An exposed methionine sits amid phenylalanines and leucines on the helices of Protein S100 (from Amniota), in the patch addressed here by a nanobody. Every structure and effect described is computed, with each outcome resting on how a modelled interface is rated, and none is measured.

Target sequence, possibly one domain of the protein: MTSPLEKALDAMVSTFHKYSGKEGDKFKLNKSELKELLTRELPSFLGKKTDEAALQKLMSNLDNNKDNEVDFQEYSVFLACIAMMCNDFFEGFPDKQPRKK

Starting nanobody: QVQLVESGGGLVQPGGRLRLSCAASGFDFSISTMQWYRQSPGTERELVAAIDVFFGMEDYGDSVKGRFTISRDNAKTTVYLEMNSLKPEDTATYYCSARINGVQYWGRGTQVTVSS

Co-folded model of the target and the binder:
């Protein structure tokens, strides 16, 4: 039986590859794949990131090595930043249940 | 020196709206996490909204989700809280906060009162 934390890590990894494997380099996310991942898997965190300019800014911030794609390391740092923001809500609400996605 | 100056609080009727502003200075705004907290007398301070300024990702407390919107203007180094459909239970002092390198900084707060 896989623990909840192990399931979460499996989901993180499998989600990246679900979208990166669709076109082009199967181990990196292009802009289109990133948009689909965000809208399908992280909709509650997007705010108003539906227009092309906002998505391009997010892409450029994720793409540290400037190859116009997002590798797994860049994706992992991004998720860690989101997790740190989520943790602030747990510290502000110490008896709050983990949020369901 | 880190400075956070809130404005835009006031008295509003139930169902009304307000927009709070937080002017930030003294740190690199572009890589900060900016937050709005609130506190009513006799209660613990409550995180209501957060934004990762670098990536622009947002999160909200359950009690305000769908009603409040956090945003930022990088050129003005300013964070906003758009509060819609205000309820009496939203009455509180609202504090702008910044987390920088694990250290939390606070503004002086602005009062929001929702009453008829």

Numbering runs sequentially along each chain, without an antibody scheme. Each candidate is made from, and compared with, the best design so far, called the incumbent.

## Candidate 1: positions 55 and 56

Phe55His/Gly56Ser is predicted to diminish binding sharply. In the nanobody's CDR2 loop, Phe55 rests against the target's Leu58, Asn61, Leu62, Phe78 and Cys81, while Gly56 grazes its Lys49. The mutant cannot be placed reliably. A polar histidine may suit this greasy pocket poorly, but the serine could also be responsible.

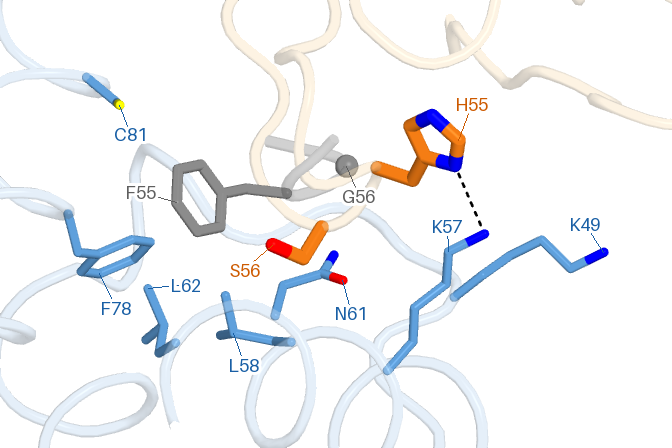
Phe55His/Gly56Ser near target Lys49, Leu58, Leu62 and Phe78, with old side chains gray, new ones orange and target residues blue. Each close-up shows one of several predicted models, with close polar atoms joined by dashes; a bond that most other predictions lack is treated as absent in the text.

## Candidate 2: positions 35 and 59

With Gln35Tyr/Asp59Tyr, the modelled interaction gets much weaker. Gln35 in CDR1 hydrogen-bonds to the target's Asp88. Asp59 in CDR2 lies against the target's Phe45, Met85 and Phe89 and forms a salt bridge with its Arg99. No dependable complex emerges, perhaps because one or both rings are too bulky.

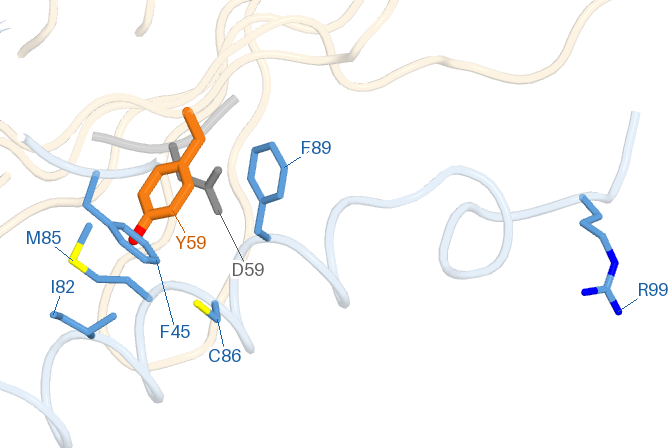
Asp59Tyr beside target Phe45, Met85, Phe89 and Arg99.

## Candidate 3: positions 51 and 57

Ile51Leu/Met57Leu leaves predicted binding about the same. Either residue at CDR2 position 51 only brushes the target's Met85. Leu57 keeps methionine's contacts with the target's Phe45, Phe78 and Ile82 but trades Leu58 for Met85, which the nanobody's Ala50 no longer engages. One hydrophobic chain seems to stand in for another, and the incumbent stays.

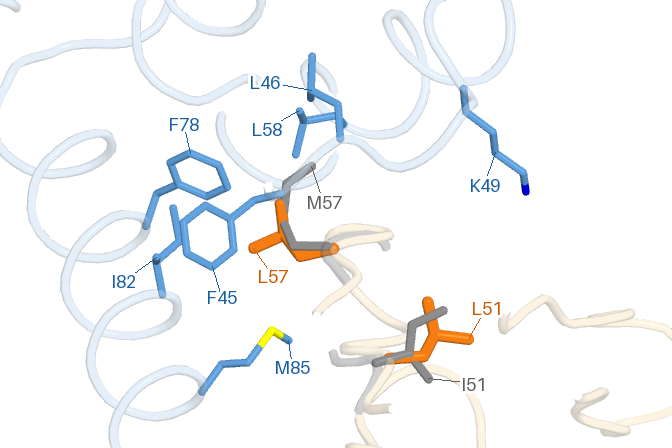
Ile51Leu/Met57Leu among target Phe45, Phe78, Ile82 and Met85.

## Candidate 4: position 55

Phe55Leu is expected to reduce affinity greatly. The model finds no convincing fit once the ring leaves the pocket around the target's Leu58, Leu62 and Phe78. Leucine is hydrophobic too, so the pocket probably also needs the size and flat shape of the ring.

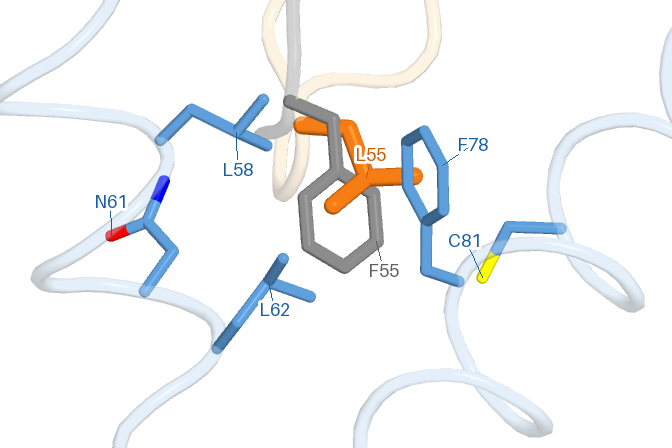
Phe55Leu with target Leu58, Asn61, Leu62, Phe78 and Cys81.

## Candidate 5: positions 56 and 59

Predicted binding is weaker for Gly56Gln/Asp59Glu, and the pose becomes uncertain. Glutamate retains the charge that pairs with the target's Arg99, but its extra length may fit badly beside Met85 and Phe89. Alternatively, glutamine may disturb a loop shape that glycine permits.

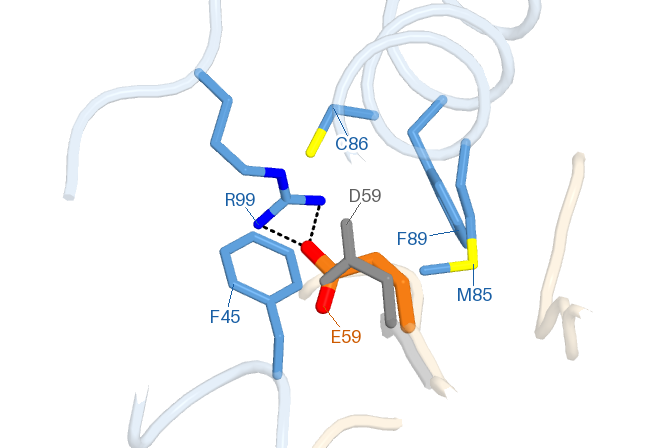
Asp59Glu near target Phe45, Met85, Phe89 and Arg99.

## Candidate 6: position 59

Asp59Trp makes the modelled interaction far weaker, leaving no trustworthy pose. The target's Phe45, Met85 and Phe89 might seem inviting to an aromatic group, but the short aspartate already reaches them. Tryptophan probably overfills the space, and it also removes the charge.

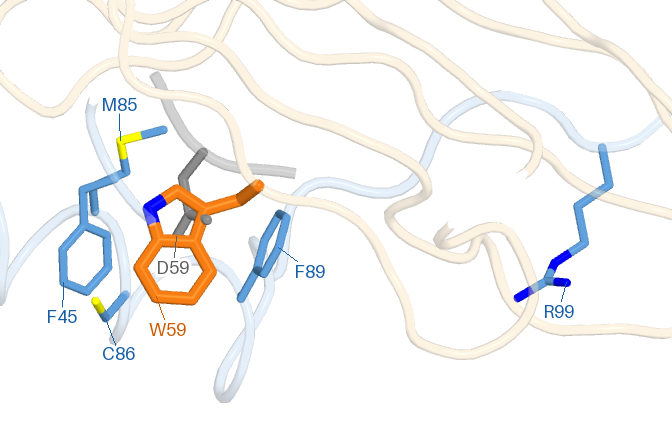
Asp59Trp against target Phe45, Met85, Cys86 and Phe89.

## Candidate 7: position 54

Phe54Tyr has no appreciable effect on predicted binding. Both CDR2 residues lean on the target's Asn61 and hydrogen-bond to it through their own backbone. Tyrosine adds a bond to the backbone of Asn61, which perhaps only replaces a bond to water. Phe54 is retained.

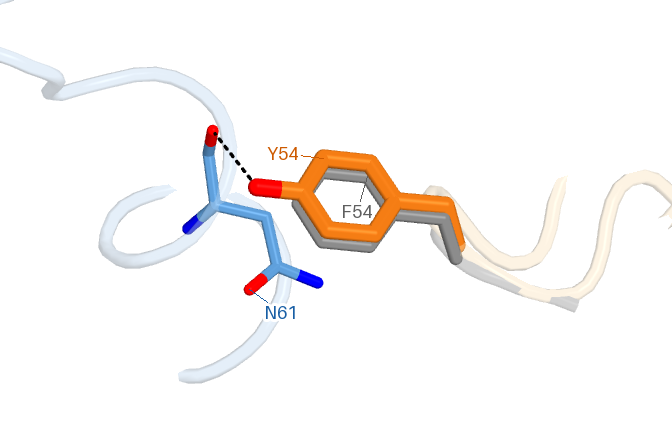
Phe54Tyr next to target Asn61.

## Candidate 8: position 55

Phe55Tyr is predicted to boost binding. The ring still nestles against the target's Leu58, Leu62, Phe78 and Cys81, though its contact with Asn61 lapses. Tyrosine preserves the shape this pocket appears to need, but no new hydrogen bond appears, so the contacts do not explain the gain. This candidate becomes the incumbent.

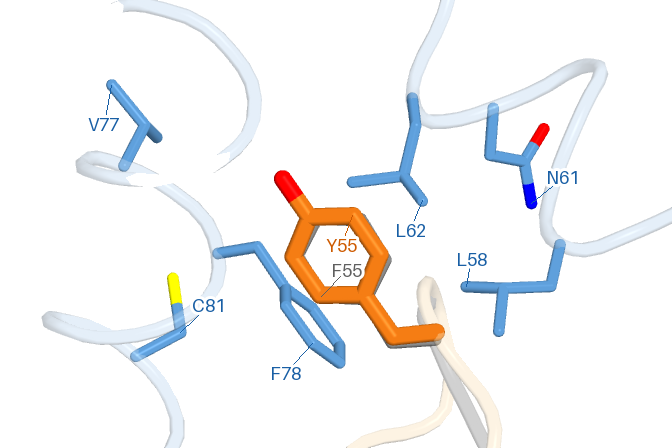
Phe55Tyr among target Leu58, Leu62, Val77, Phe78 and Cys81.

## Candidate 9: positions 52 and 56

For Asp52Arg/Gly56Ala, expected affinity falls steeply. In the incumbent, CDR2's Asp52 skims the target's Met85 and Gly56 skims its Phe45; the mutant has no reliable placement. A long, charged arginine may be hard to accommodate on this nonpolar surface, although losing the glycine could matter as well.

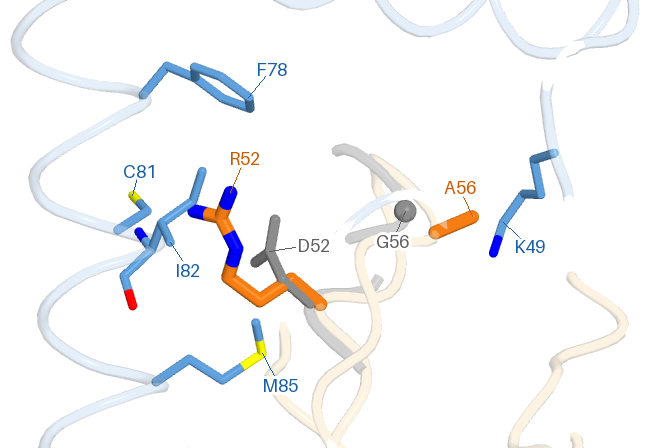
Asp52Arg/Gly56Ala laid onto the incumbent's pose, near target Lys49, Cys81, Ile82 and Met85.

## Candidate 10: positions 55 and 59

Tyr55Gln/Asp59Phe is predicted to diminish binding severely, and the docking becomes doubtful. Glutamine removes the ring from the target's Leu58 and Phe78 pocket. Phenylalanine adds bulk where Asp59 meets the target's Met85 and, in this incumbent, pairs with its Arg99 and Lys101. Either mutation could be enough.

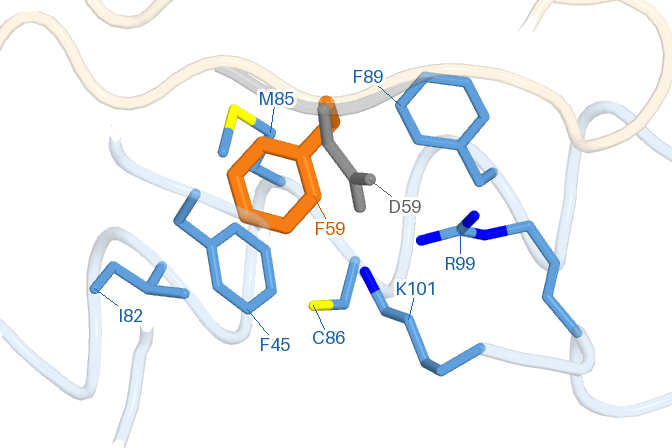
Asp59Phe laid onto the incumbent's pose, beside target Phe45, Met85, Phe89, Arg99 and Lys101.

## Candidate 11: position 33

Thr33Gly leaves the modelled interaction much weaker, without a credible pose. Thr33 in CDR1 makes only glancing contact with the target's Asp88, too little to explain the result. It may instead support the nanobody's own loop structure, which glycine would loosen.

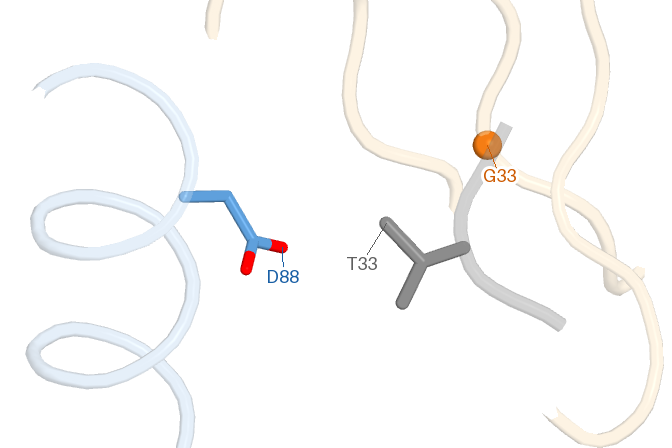
Thr33Gly near target Asp88.

## Candidate 12: position 57

With Met57Gly, predicted binding is far weaker and the complex no longer settles. The incumbent's Met57 reaches among the target's Phe45, Leu46, Phe78 and Ile82. Since leucine is tolerated here, the likely requirement is hydrophobic bulk, which glycine cannot supply.

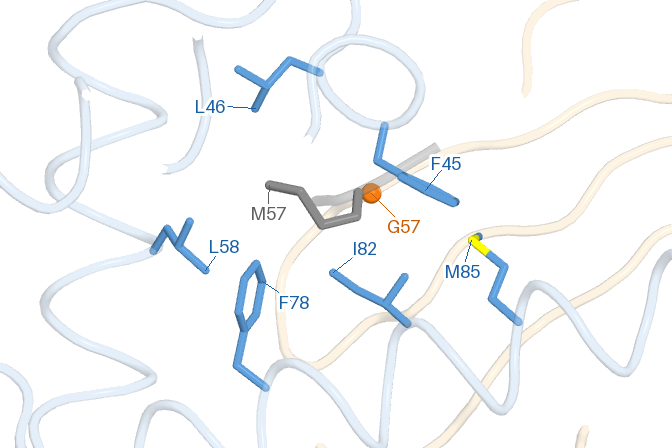
Met57Gly with target Phe45, Leu46, Phe78 and Ile82.

## Candidate 13: position 54

Expected affinity is essentially unchanged by Phe54Glu, so the incumbent stands. The ring's contact with the target's Asn61 goes, while the backbone hydrogen bond survives. Elsewhere, the nanobody's Tyr37 meets the target's Pro94, Asp59 loses its salt bridges, and Tyr60 loses a backbone bond to the target's Arg99. Neither the ring nor those charge pairs seems essential.

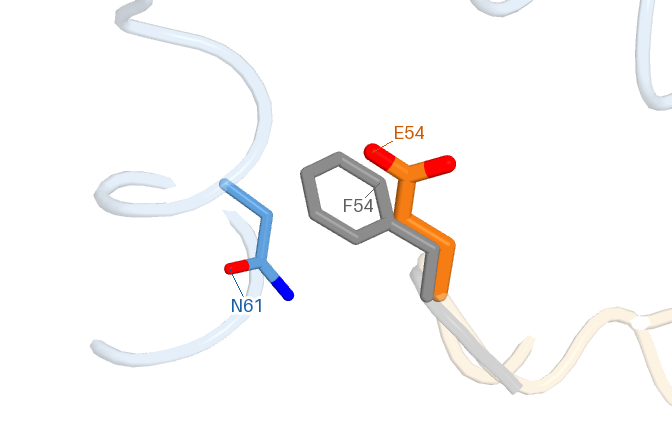
Phe54Glu beside target Asn61.

## Candidate 14: position 55

Tyr55Trp is expected to reduce affinity drastically. Tyrosine fits among the target's Leu58, Leu62, Phe78 and Cys81, whereas tryptophan yields no secure arrangement. Together with the leucine result, this suggests a pocket sized for one six-membered aromatic ring.

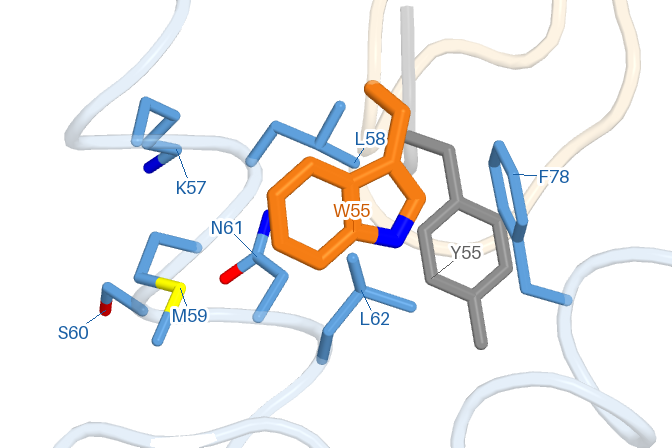
Tyr55Trp laid onto the incumbent's pose, near target Leu58, Asn61, Leu62 and Phe78.

## Candidate 15: positions 55 and 56

The modelled interaction gets far weaker with Tyr55Glu/Gly56Thr, and its geometry is unresolved. Burying a carboxylate against the target's Leu58, Leu62 and Phe78 would be costly, and a branched threonine could strain the loop. Gly56 has never been mutated alone, so its share remains unknown.

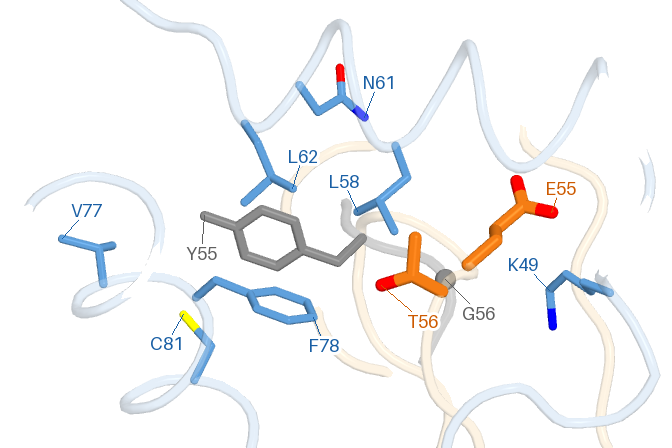
Tyr55Glu/Gly56Thr laid onto the incumbent's pose, near target Lys49, Leu58, Leu62 and Phe78.

## Candidate 16: positions 52 and 59

Asp52Leu/Asp59Asn is expected to enhance affinity. Where Asp52 hardly reaches the target's Met85, Leu52 sits against Cys81, Ile82 and Met85. Asn59 keeps the contacts with the target's Phe45, Met85 and Phe89 but gives up the salt bridges. The nanobody's Glu58 also meets the target's Gly47, Tyr60 loses its bond to the target's Arg99, and Lys65 is no longer near the target's like-charged Lys101.

Leucine plausibly covers nonpolar surface, while asparagine sheds a charge without adding bulk. Their contributions cannot be separated, and both enter the new incumbent.

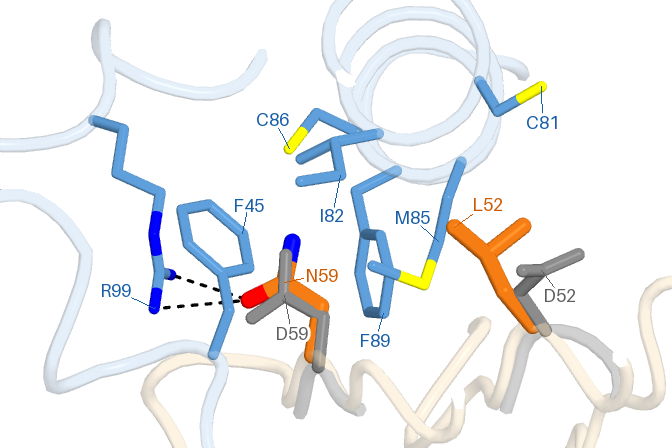
Asp52Leu/Asp59Asn against target Phe45, Cys81, Ile82, Met85 and Phe89.

## Candidate 17: positions 31 and 104

Predicted binding is stronger with Ile31Thr/Gln104His. CDR1 position 31 has no lasting target contact before or after, and His104 in CDR3 gains just a light touch on the target's Asp88. The nanobody's own Arg99, already salt-bridged to Asp88, now also lies snugly against it, while Glu58 leaves the target's Gly47. A better-seated CDR3 is possible, though these small shifts explain little. Both mutations are carried forward.

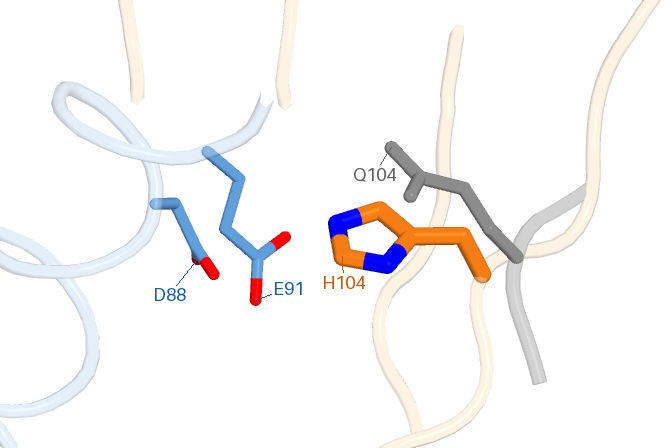
Gln104His near target Asp88 and Glu91.

## Candidate 18: positions 58 and 99

Glu58Tyr/Arg99Asn is predicted to diminish binding markedly. Tyr58 in CDR2 preserves the backbone-to-backbone hydrogen bond with the target's Phe45. In CDR3, Asn99 offers the target's Asp88 only a hydrogen bond in place of arginine's salt bridge and close contact. That loss is the likelier cause, though it is not tested alone.

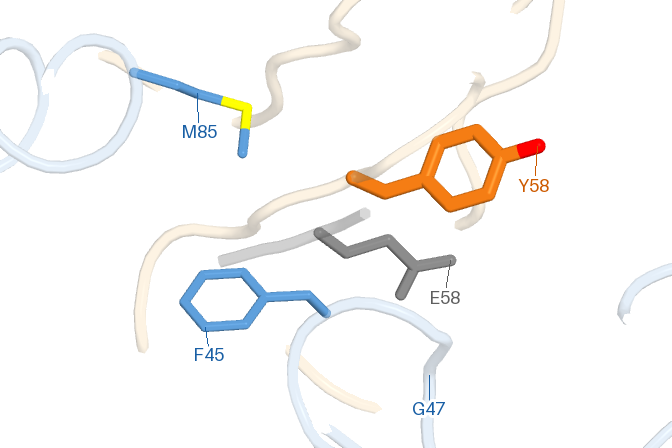
Glu58Tyr beside target Phe45, Gly47 and Met85.

## Candidate 19: positions 50 and 54

With Ala50Ser/Phe54Leu, the modelled interaction gets weaker. The contacts persist: CDR2's Ser50 lies on the target's Met85 and Phe89, and Leu54 still touches and hydrogen-bonds to its Asn61. Because position 54 accepts both tyrosine and glutamate, suspicion falls on serine's hydroxyl against a nonpolar surface, but this remains an inference.

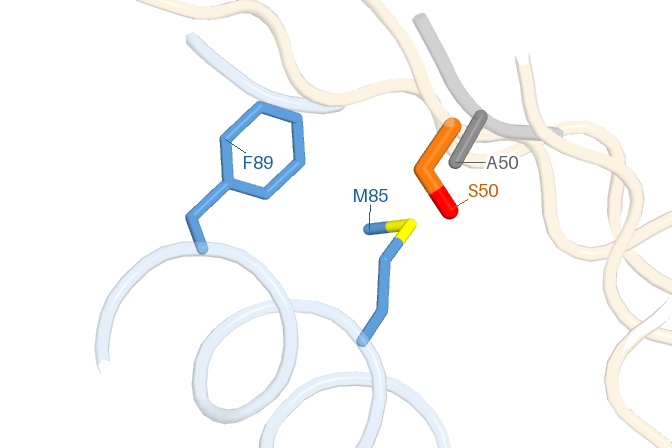
Ala50Ser against target Met85 and Phe89.

## The resulting design

Candidate 17 is the best overall, carrying Ile31Thr/Asp52Leu/Phe55Tyr/Asp59Asn/Gln104His. Its predicted binding is much stronger than that of the starting nanobody, and its interface is modelled with moderate confidence.

Final nanobody: QVQLVESGGGLVQPGGRLRLSCAASGFDFSTSTMQWYRQSPGTERELVAAILVFYGMENYGDSVKGRFTISRDNAKTTVYLEMNSLKPEDTATYYCSARINGVHYWGRGTQVTVSS

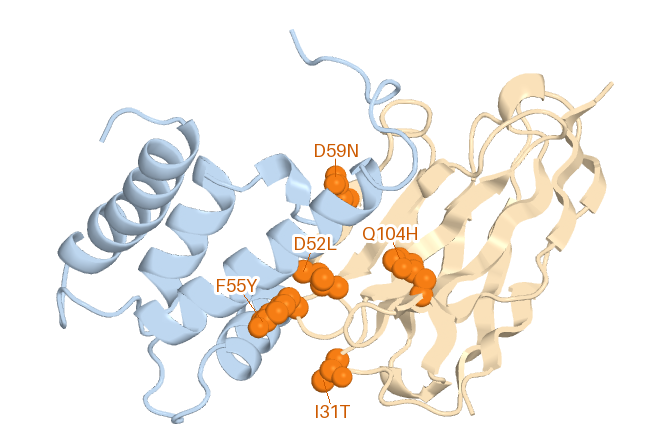
The whole final complex, with the target pale blue, the nanobody pale orange and side chains that differ from the start as orange spheres.

## What the target wants

The predictions favor a closely fitted, mostly hydrophobic CDR2. Position 55 needs a single aromatic ring, preferably tyrosine, against the target's Leu58, Leu62, Phe78 and Cys81. Position 57 needs a chain such as methionine or leucine for the target's Phe45, Phe78 and Ile82. Around the target's Met85, the favored combination is leucine at 52, alanine at 50 and a compact asparagine at 59.

Polar contacts frame this core. The nanobody's Arg99 and Gln35 hold the target's Asp88, and the backbones of positions 54 and 58 bond to its Asn61 and Phe45. In the framework, Leu47 covers the target's Asp88 and Phe89, and Glu44 meets its Phe93. Thr31 and His104 are favored as a pair, for unclear reasons.

The models argue against large rings at 59, leucine or tryptophan at 55, and glycine at 33 or 57. On evidence from paired mutations only, they also discourage histidine, glutamine or glutamate at 55, arginine at 52, serine at 50, and replacing the nanobody's Gly56 or Arg99.